The target was precorrin-6Y C5,15-methyltransferase (decarboxylating) subunit CbiT, from Eubacteriales.

Target sequence: MINKKEYGAAGIPDSFFARGTVPMTKEEIRVITLSKARLIPGLVVWDVGSGTGSISVEAARMTPGGMVYAVEKSSEGCRLTRENSLLFGVENIQVIMGEAPGALDGLPSPDRVIIGGSGGMLKSIIRSAQDRLNLGGRIVINAVTLDTLGSSLECLQGGWETEVIQVSISKAQVMGASRLMKAYNPVYVITAWRCGV

Starting minibinder: MTNEEFIERALEAADRYAREVGPNREAAEFFAWDVSVQAGYYRARGELRKTLLFLYHQFEYYYRVTGSEEAREIAEAARRRAEELR

Predicted complex (target, then binder):
Amino acid sequence: MINKKEYGAAGIPDSFFARGTVPMTKEEIRVITLSKARLIPGLVVWDVGSGTGSISVEAARMTPGGMVYAVEKSSEGCRLTRENSLLFGVENIQVIMGEAPGALDGLPSPDRVIIGGSGGMLKSIIRSAQDRLNLGGRIVINAVTLDTLGSSLECLQGGWETEVIQVSISKAQVMGASRLMKAYNPVYVITAWRCGV
Amino acid sequence: MTNEEFIERALEAADRYAREVGPNREAAEFFAWDVSVQAGYYRARGELRKTLLFLYHQFEYYYRVTGSEEAREIAEAARRRAEELR
């Protein structure tokens, strides 16, 4: 019924994306993450650990005339990111296959950095974002573990303002004859920007 | 050389990069795939200028990470050709 290219609302349903074995950020978390990124037209956005590309697709739609650099180390994730961009008719995404932070070196300096996946490289990715962020830019980090939250805040001490929210989502689902609430792991959304800007 | 002939030569270059032995072979294979997929998408829609612009971005990035002078030349030619269509 709904043409994916014509769907303009924030929070594209998860079922609209092409998927595989790569984790995908849930719709509700994507909406909040992108809101914290304060997207406007014409921005350079880094999506570090793009996975299926769902955040990249939604970010690109919110920054027409800009460019989203979707950085992903897995071949499956990179292919899914491109496939999803084409499914939604989104043209301002460049998919970068590589491991951050090294894969970030060739990219234009960003106005927004979204970090959804880091592997063991979280601190070095945050430092690269801090070094490269344009004046007035924002960093948004999705953390599922307390260790990721702690490491992020450690890097963001001194010179950085931060906002941390905890987002808990539960969805009702039918299980046999009953309806049960399925709680997902909480996600911490960490937003950072330089002090005094 | 026509823009269509240029695009075909750029696609052929990307295919050659994918076949070269090197430490970043998987990334080069993805590059070739991505260039081909995007070219197919835009060409099917008659979007010649957009095809050239995405080739510029792809080959410029490839130059920045590998130092390939051929990639730089392709990127600059793509950008010039896209500008001529405006």

Nothing was measured in a lab: every structure and every effect came from computer prediction.

The first mutant was Asp15→Glu, in the binder's first helix, where the aspartate had no steady contact with the target. Adding this edit was predicted to make binding tighter, and the mutant became the reference. The glutamate stayed clear of the target too, so contacts did not explain the gain. Glutamate generally suits helices better than aspartate, which may have helped the fold.

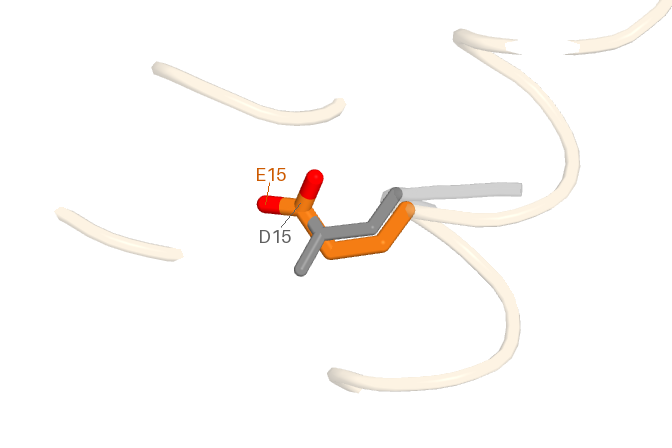
Asp15→Glu, with the old side chain gray and the new one orange; target residues, blue in these close-ups, are too distant to appear here. Dashes in these pictures mark polar contacts in a single prediction; the text follows the consensus of the predictions, so the two can differ.

Trp33→Tyr changed a second-helix residue that lay against the target's Arg79 and Arg82. It probably impaired binding, going by the prediction, and was dropped. Tyrosine kept Arg79 but lost Arg82, while a few contacts shifted elsewhere. Tryptophan's broad double ring likely spanned these helical arginines in a way the smaller ring could not.

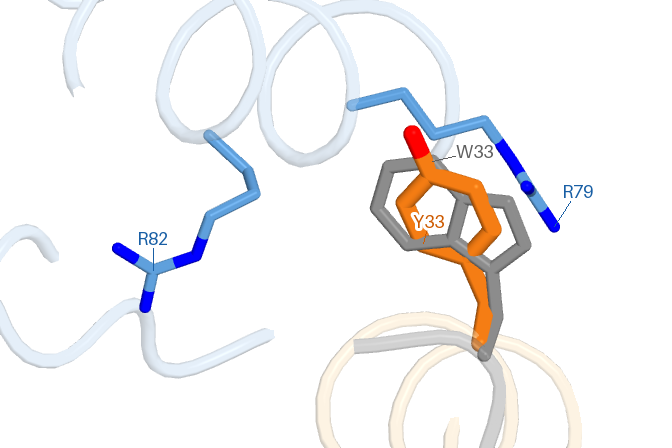
Trp33→Tyr beside the target's Arg79 and Arg82.

Next door, Asp34→Ser replaced an aspartate that rested on the target's Arg82 and formed a salt bridge with it. The prediction flagged a large affinity loss, so Asp34 stayed. The binder took a different pose, with serine touching the target's Ile96 and hydrogen-bonding to the backbone of Met97. The charge pair had presumably helped hold the original arrangement, something a short, neutral side chain could not do.

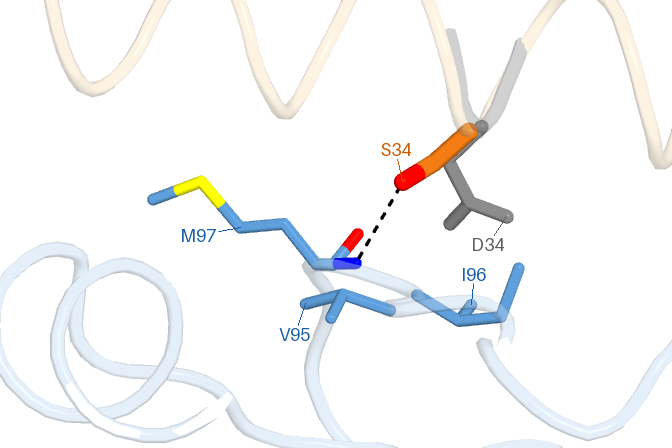
Asp34→Ser, with the old binder laid onto the new pose, near the target's Val95, Ile96 and Met97.

Further along that helix, Tyr42→Pro swapped out a ring that leaned on Glu91, in a target loop. This variant lost a great deal of predicted affinity and was discarded. Proline made no lasting contact, and the binder's Glu47 now sat near the like-charged Glu91. Proline also lacks the backbone NH that helices use for hydrogen bonding, so local distortion may have compounded the loss.

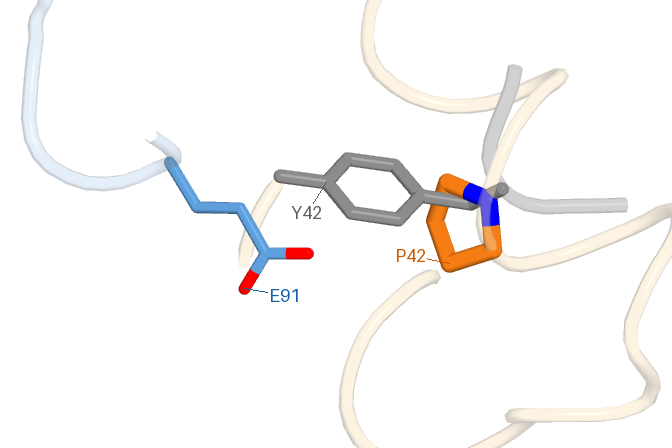
Tyr42→Pro near the target's Glu91.

Phe30→Tyr added a hydroxyl to a second-helix ring nestled among the target's Cys78, Arg79, Val95 and Met97. In the model, this strongly disfavored binding, and the phenylalanine was retained. Tyrosine kept those neighbors and even hydrogen-bonded to the backbone of Cys78, but the binder's Asp34 no longer packed against Arg82, nor its Lys50 against Glu91. The largely nonpolar pocket seemed to have little room for a hydroxyl, and the new bond did not make up for the disturbance.

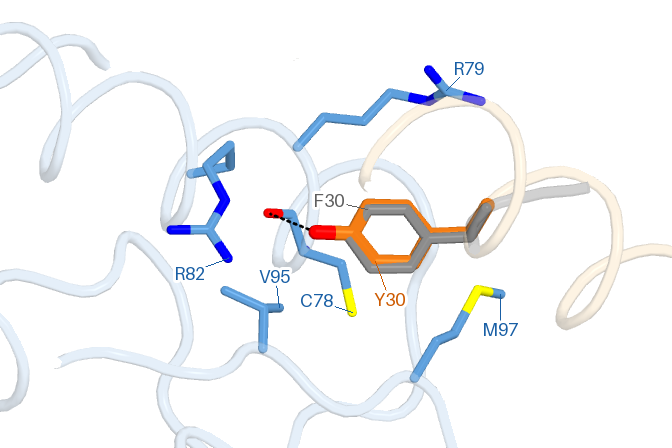
Phe30→Tyr among the target's Cys78, Arg79, Arg82, Val95 and Met97.

In the binder's third helix, His57→Leu replaced a residue that touched the target's Met67 and shared a backbone hydrogen bond with Gln94. Binding was expected to be far weaker, and the edit was left behind. Leucine held neither contact, and the binder's Tyr61 came away from Ile96 and Gly106. A branched, purely nonpolar side chain was probably a poor match for this partly polar spot on the target's strands.

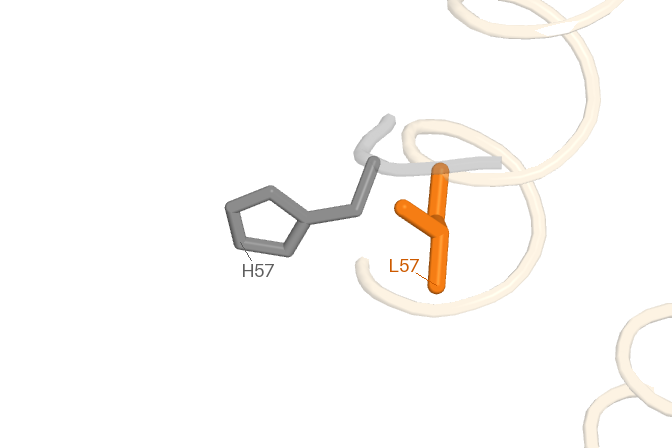
His57→Leu, with the old binder laid onto the new pose and no target residue close enough to draw.

The next mutant was Phe54→Met + His57→Arg, both in the third helix. Phe54 had no steady target contact, while His57 had its links to Met67 and Gln94. The pair probably improved binding, according to the model, and joined Glu15 in the new reference. Met54 stayed off the target, and Arg57 preserved histidine's contacts, perhaps because it combines a long stalk for packing with a polar tip. The contacts left the gain unexplained, and neither edit could be credited alone.

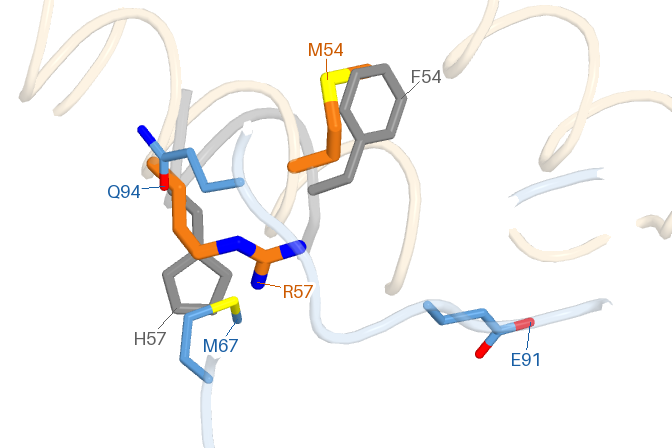
Phe54→Met + His57→Arg, with the target's Met67, Glu91 and Gln94.

Ser36→Ala altered a second-helix residue that did not engage the target. It came out as a likely no-op for affinity, and the reference stood. Alanine made no contact either, so one small side chain apparently served as well as the other.

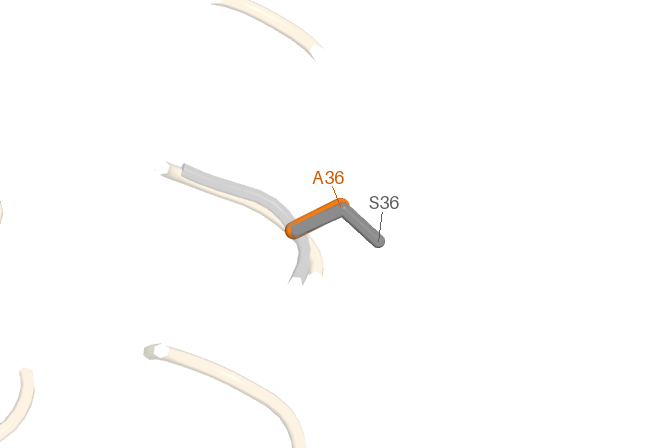
Ser36→Ala, with no target residue near enough to show.

Arg45→Lys, also in the second helix, replaced an arginine with no stable target partner in the reference. The variant kept about the same predicted affinity and was not adopted. Lysine only grazed the target's Glu91, probably too lightly for the opposite charges to matter.

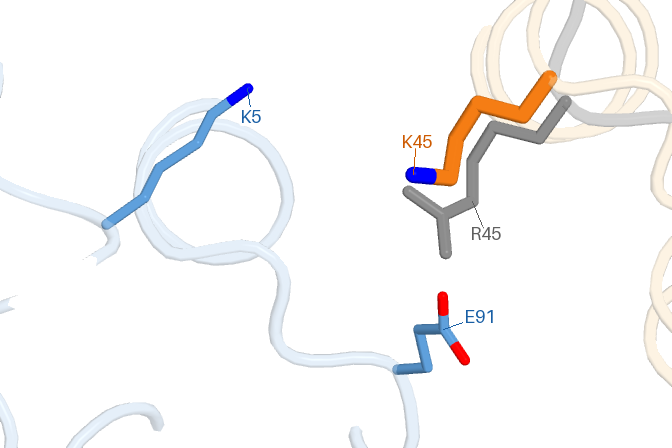
Arg45→Lys with the target's Lys5 and Glu91.

Arg25→Pro + Ala32→Arg changed two second-helix positions, neither in regular contact with the target. Together they had a neutral influence on modelled binding and were set aside. Neither new residue engaged the target. Position 25 lay near the start of the helix, where proline is usually easier to accommodate than it would have been at 42.

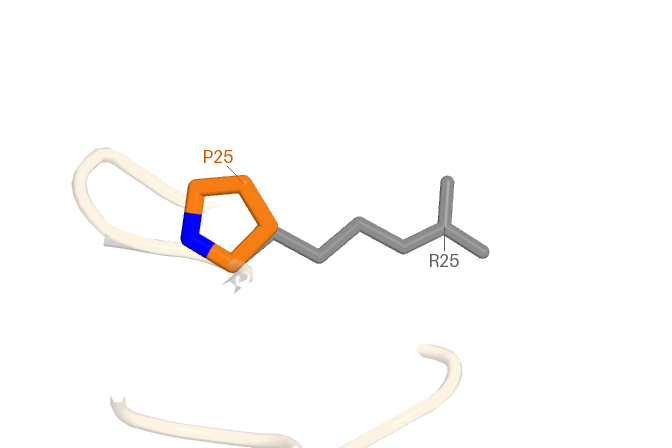
Arg25→Pro, with no target residue within drawing range.

Arg25→Pro + Tyr61→Phe paired that proline with a third-helix edit. Arg25 had no target partner, but Tyr61 lay against the target's Ile96, Gly106 and Leu107 and hydrogen-bonded to the backbone of Ala103. The combination was expected to leave binding about the same, and the reference was unchanged. Proline again touched nothing on the target. Phe61 held Ile96 and Leu107 but lost Gly106 and the hydrogen bond, and the binder's Arg57 lost its bond with Gln94. The remaining nonpolar packing was apparently enough.

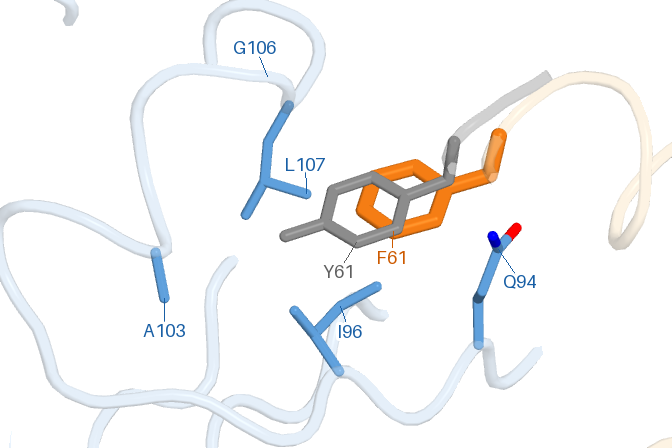
Tyr61→Phe in the double mutant, with the target's Gln94, Ile96, Ala103, Gly106 and Leu107.

Tyr61→Phe then appeared alone, removing just the hydroxyl that reached the target's Ala103. It probably made no difference to binding, so Tyr61 remained. Phenylalanine covered Ile96, Gly106 and Leu107 as tyrosine had, suggesting that the hydrogen bond added little. Unlike position 30, this site accepted either ring.

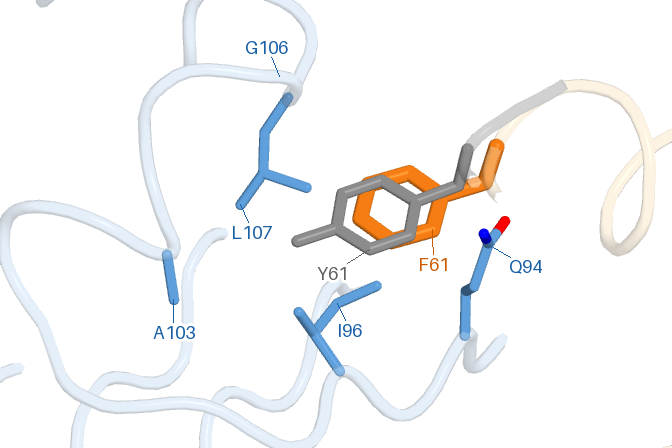
Tyr61→Phe alone, with the target's Gln94, Ile96, Ala103, Gly106 and Leu107.

Ala75→Met enlarged a residue in the binder's fourth helix that made no target contact. The prediction marked it as roughly neutral for affinity, and it was not kept. Methionine did not reach the target, and although the binder's Tyr61 slipped off Gly106 and Leu107, that shift seemed tolerable.

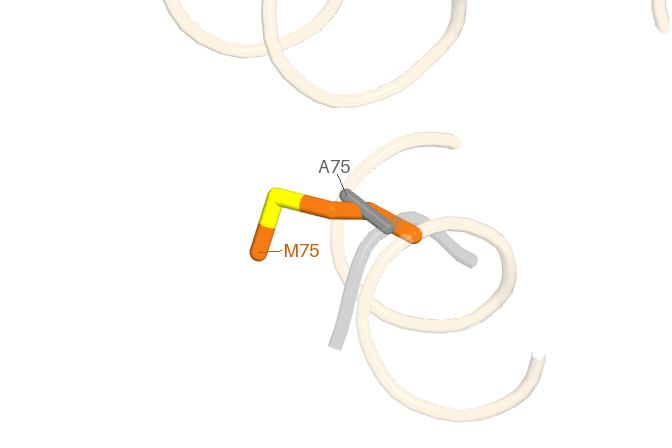
Ala75→Met, with no target residue close enough to appear.

Beside it, Ile74→Val trimmed another fourth-helix residue without a target partner. This variant held on to its computed affinity but did not displace the reference. Valine also stayed out of the interface, which likely made the missing carbon unimportant.

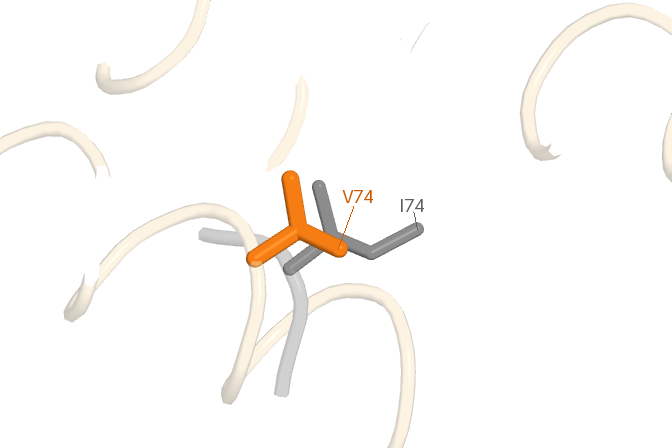
Ile74→Val, with no target residue nearby to draw.

Gln38→Asp + Tyr42→Arg changed second-helix residues that rested on the target's Arg82 and Glu91, respectively. The predicted influence on binding was neutral, and neither was carried forward. Asp38 formed a salt bridge with Arg82, and Arg42 hydrogen-bonded to the backbone of Glu91. Meanwhile, the binder's Asp34 and Lys50 lost their packing against those residues, and its Glu47 approached the like-charged Glu91. Gains and losses may have cancelled.

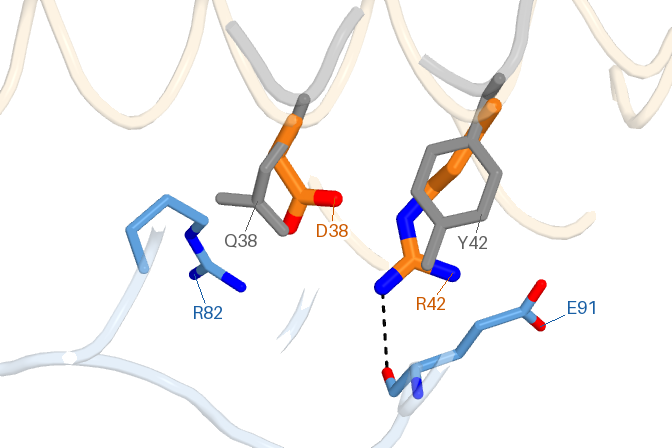
Gln38→Asp + Tyr42→Arg, with the target's Arg82 and Glu91.

Gln38→Glu put a negative charge on the side chain lying against the target's Arg82. Binding was predicted to be essentially no different, and Gln38 stayed. Glutamate made a salt bridge, but the binder's Arg57 rearranged its hydrogen bonds and came near the like-charged Arg82. With Asp34 already paired to that arginine, another acid may have had little to offer.

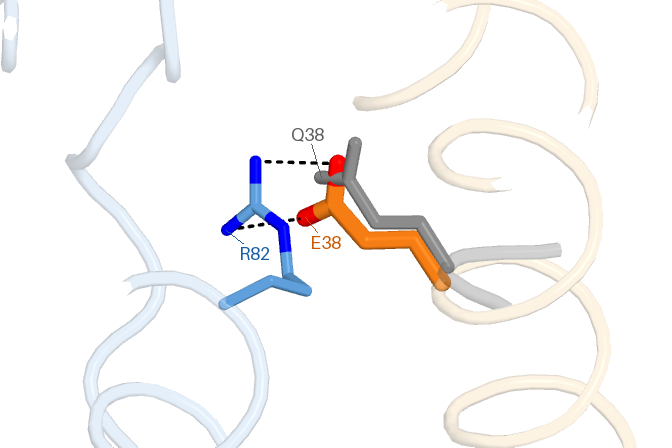
Gln38→Glu beside the target's Arg82.

The best design overall carried Asp15→Glu + Phe54→Met + His57→Arg. It was predicted to bind better than the starting design, with a confidently modelled interface.

Final sequence: MTNEEFIERALEAAERYAREVGPNREAAEFFAWDVSVQAGYYRARGELRKTLLMLYRQFEYYYRVTGSEEAREIAEAARRRAEELR

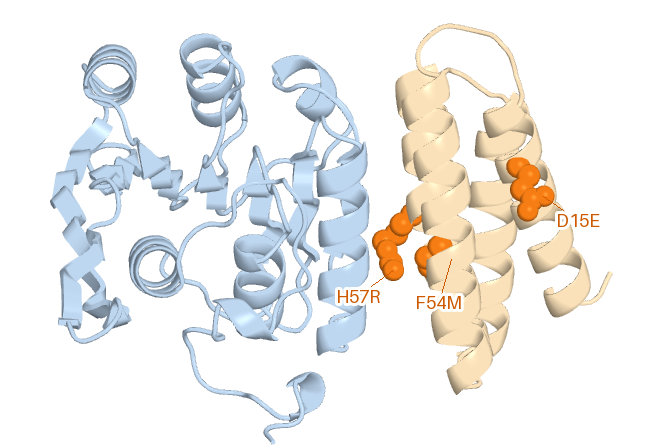
The final complex, with the target pale blue, the binder pale orange and side chains that differ from the start as orange spheres.

For this target, the predictions favored an interface carried by the binder's second and third helices. They preferred phenylalanine at 30 for the pocket between the target's Cys78, Arg79, Val95 and Met97, tryptophan at 33 across Arg79 and Arg82, and aspartate at 34 to pair with Arg82. Position 57 suited a polar residue able to reach Met67 and Gln94, either histidine or arginine, the latter tried only alongside Met54. Position 61 took either tyrosine or phenylalanine against Ile96 and Leu107. The binder's Tyr42 and Lys50 attended to Glu91, while its Glu26, Tyr41 and Arg64 added contacts that were never edited.

The predictions argued against tyrosine at 30 or 33, serine at 34, proline at 42 and leucine at 57, and an extra salt bridge from 38 brought no clear benefit. What they favored was keeping the core contacts intact, along with Glu15 and the Met54–Arg57 combination, whose modelled gains came without new contacts.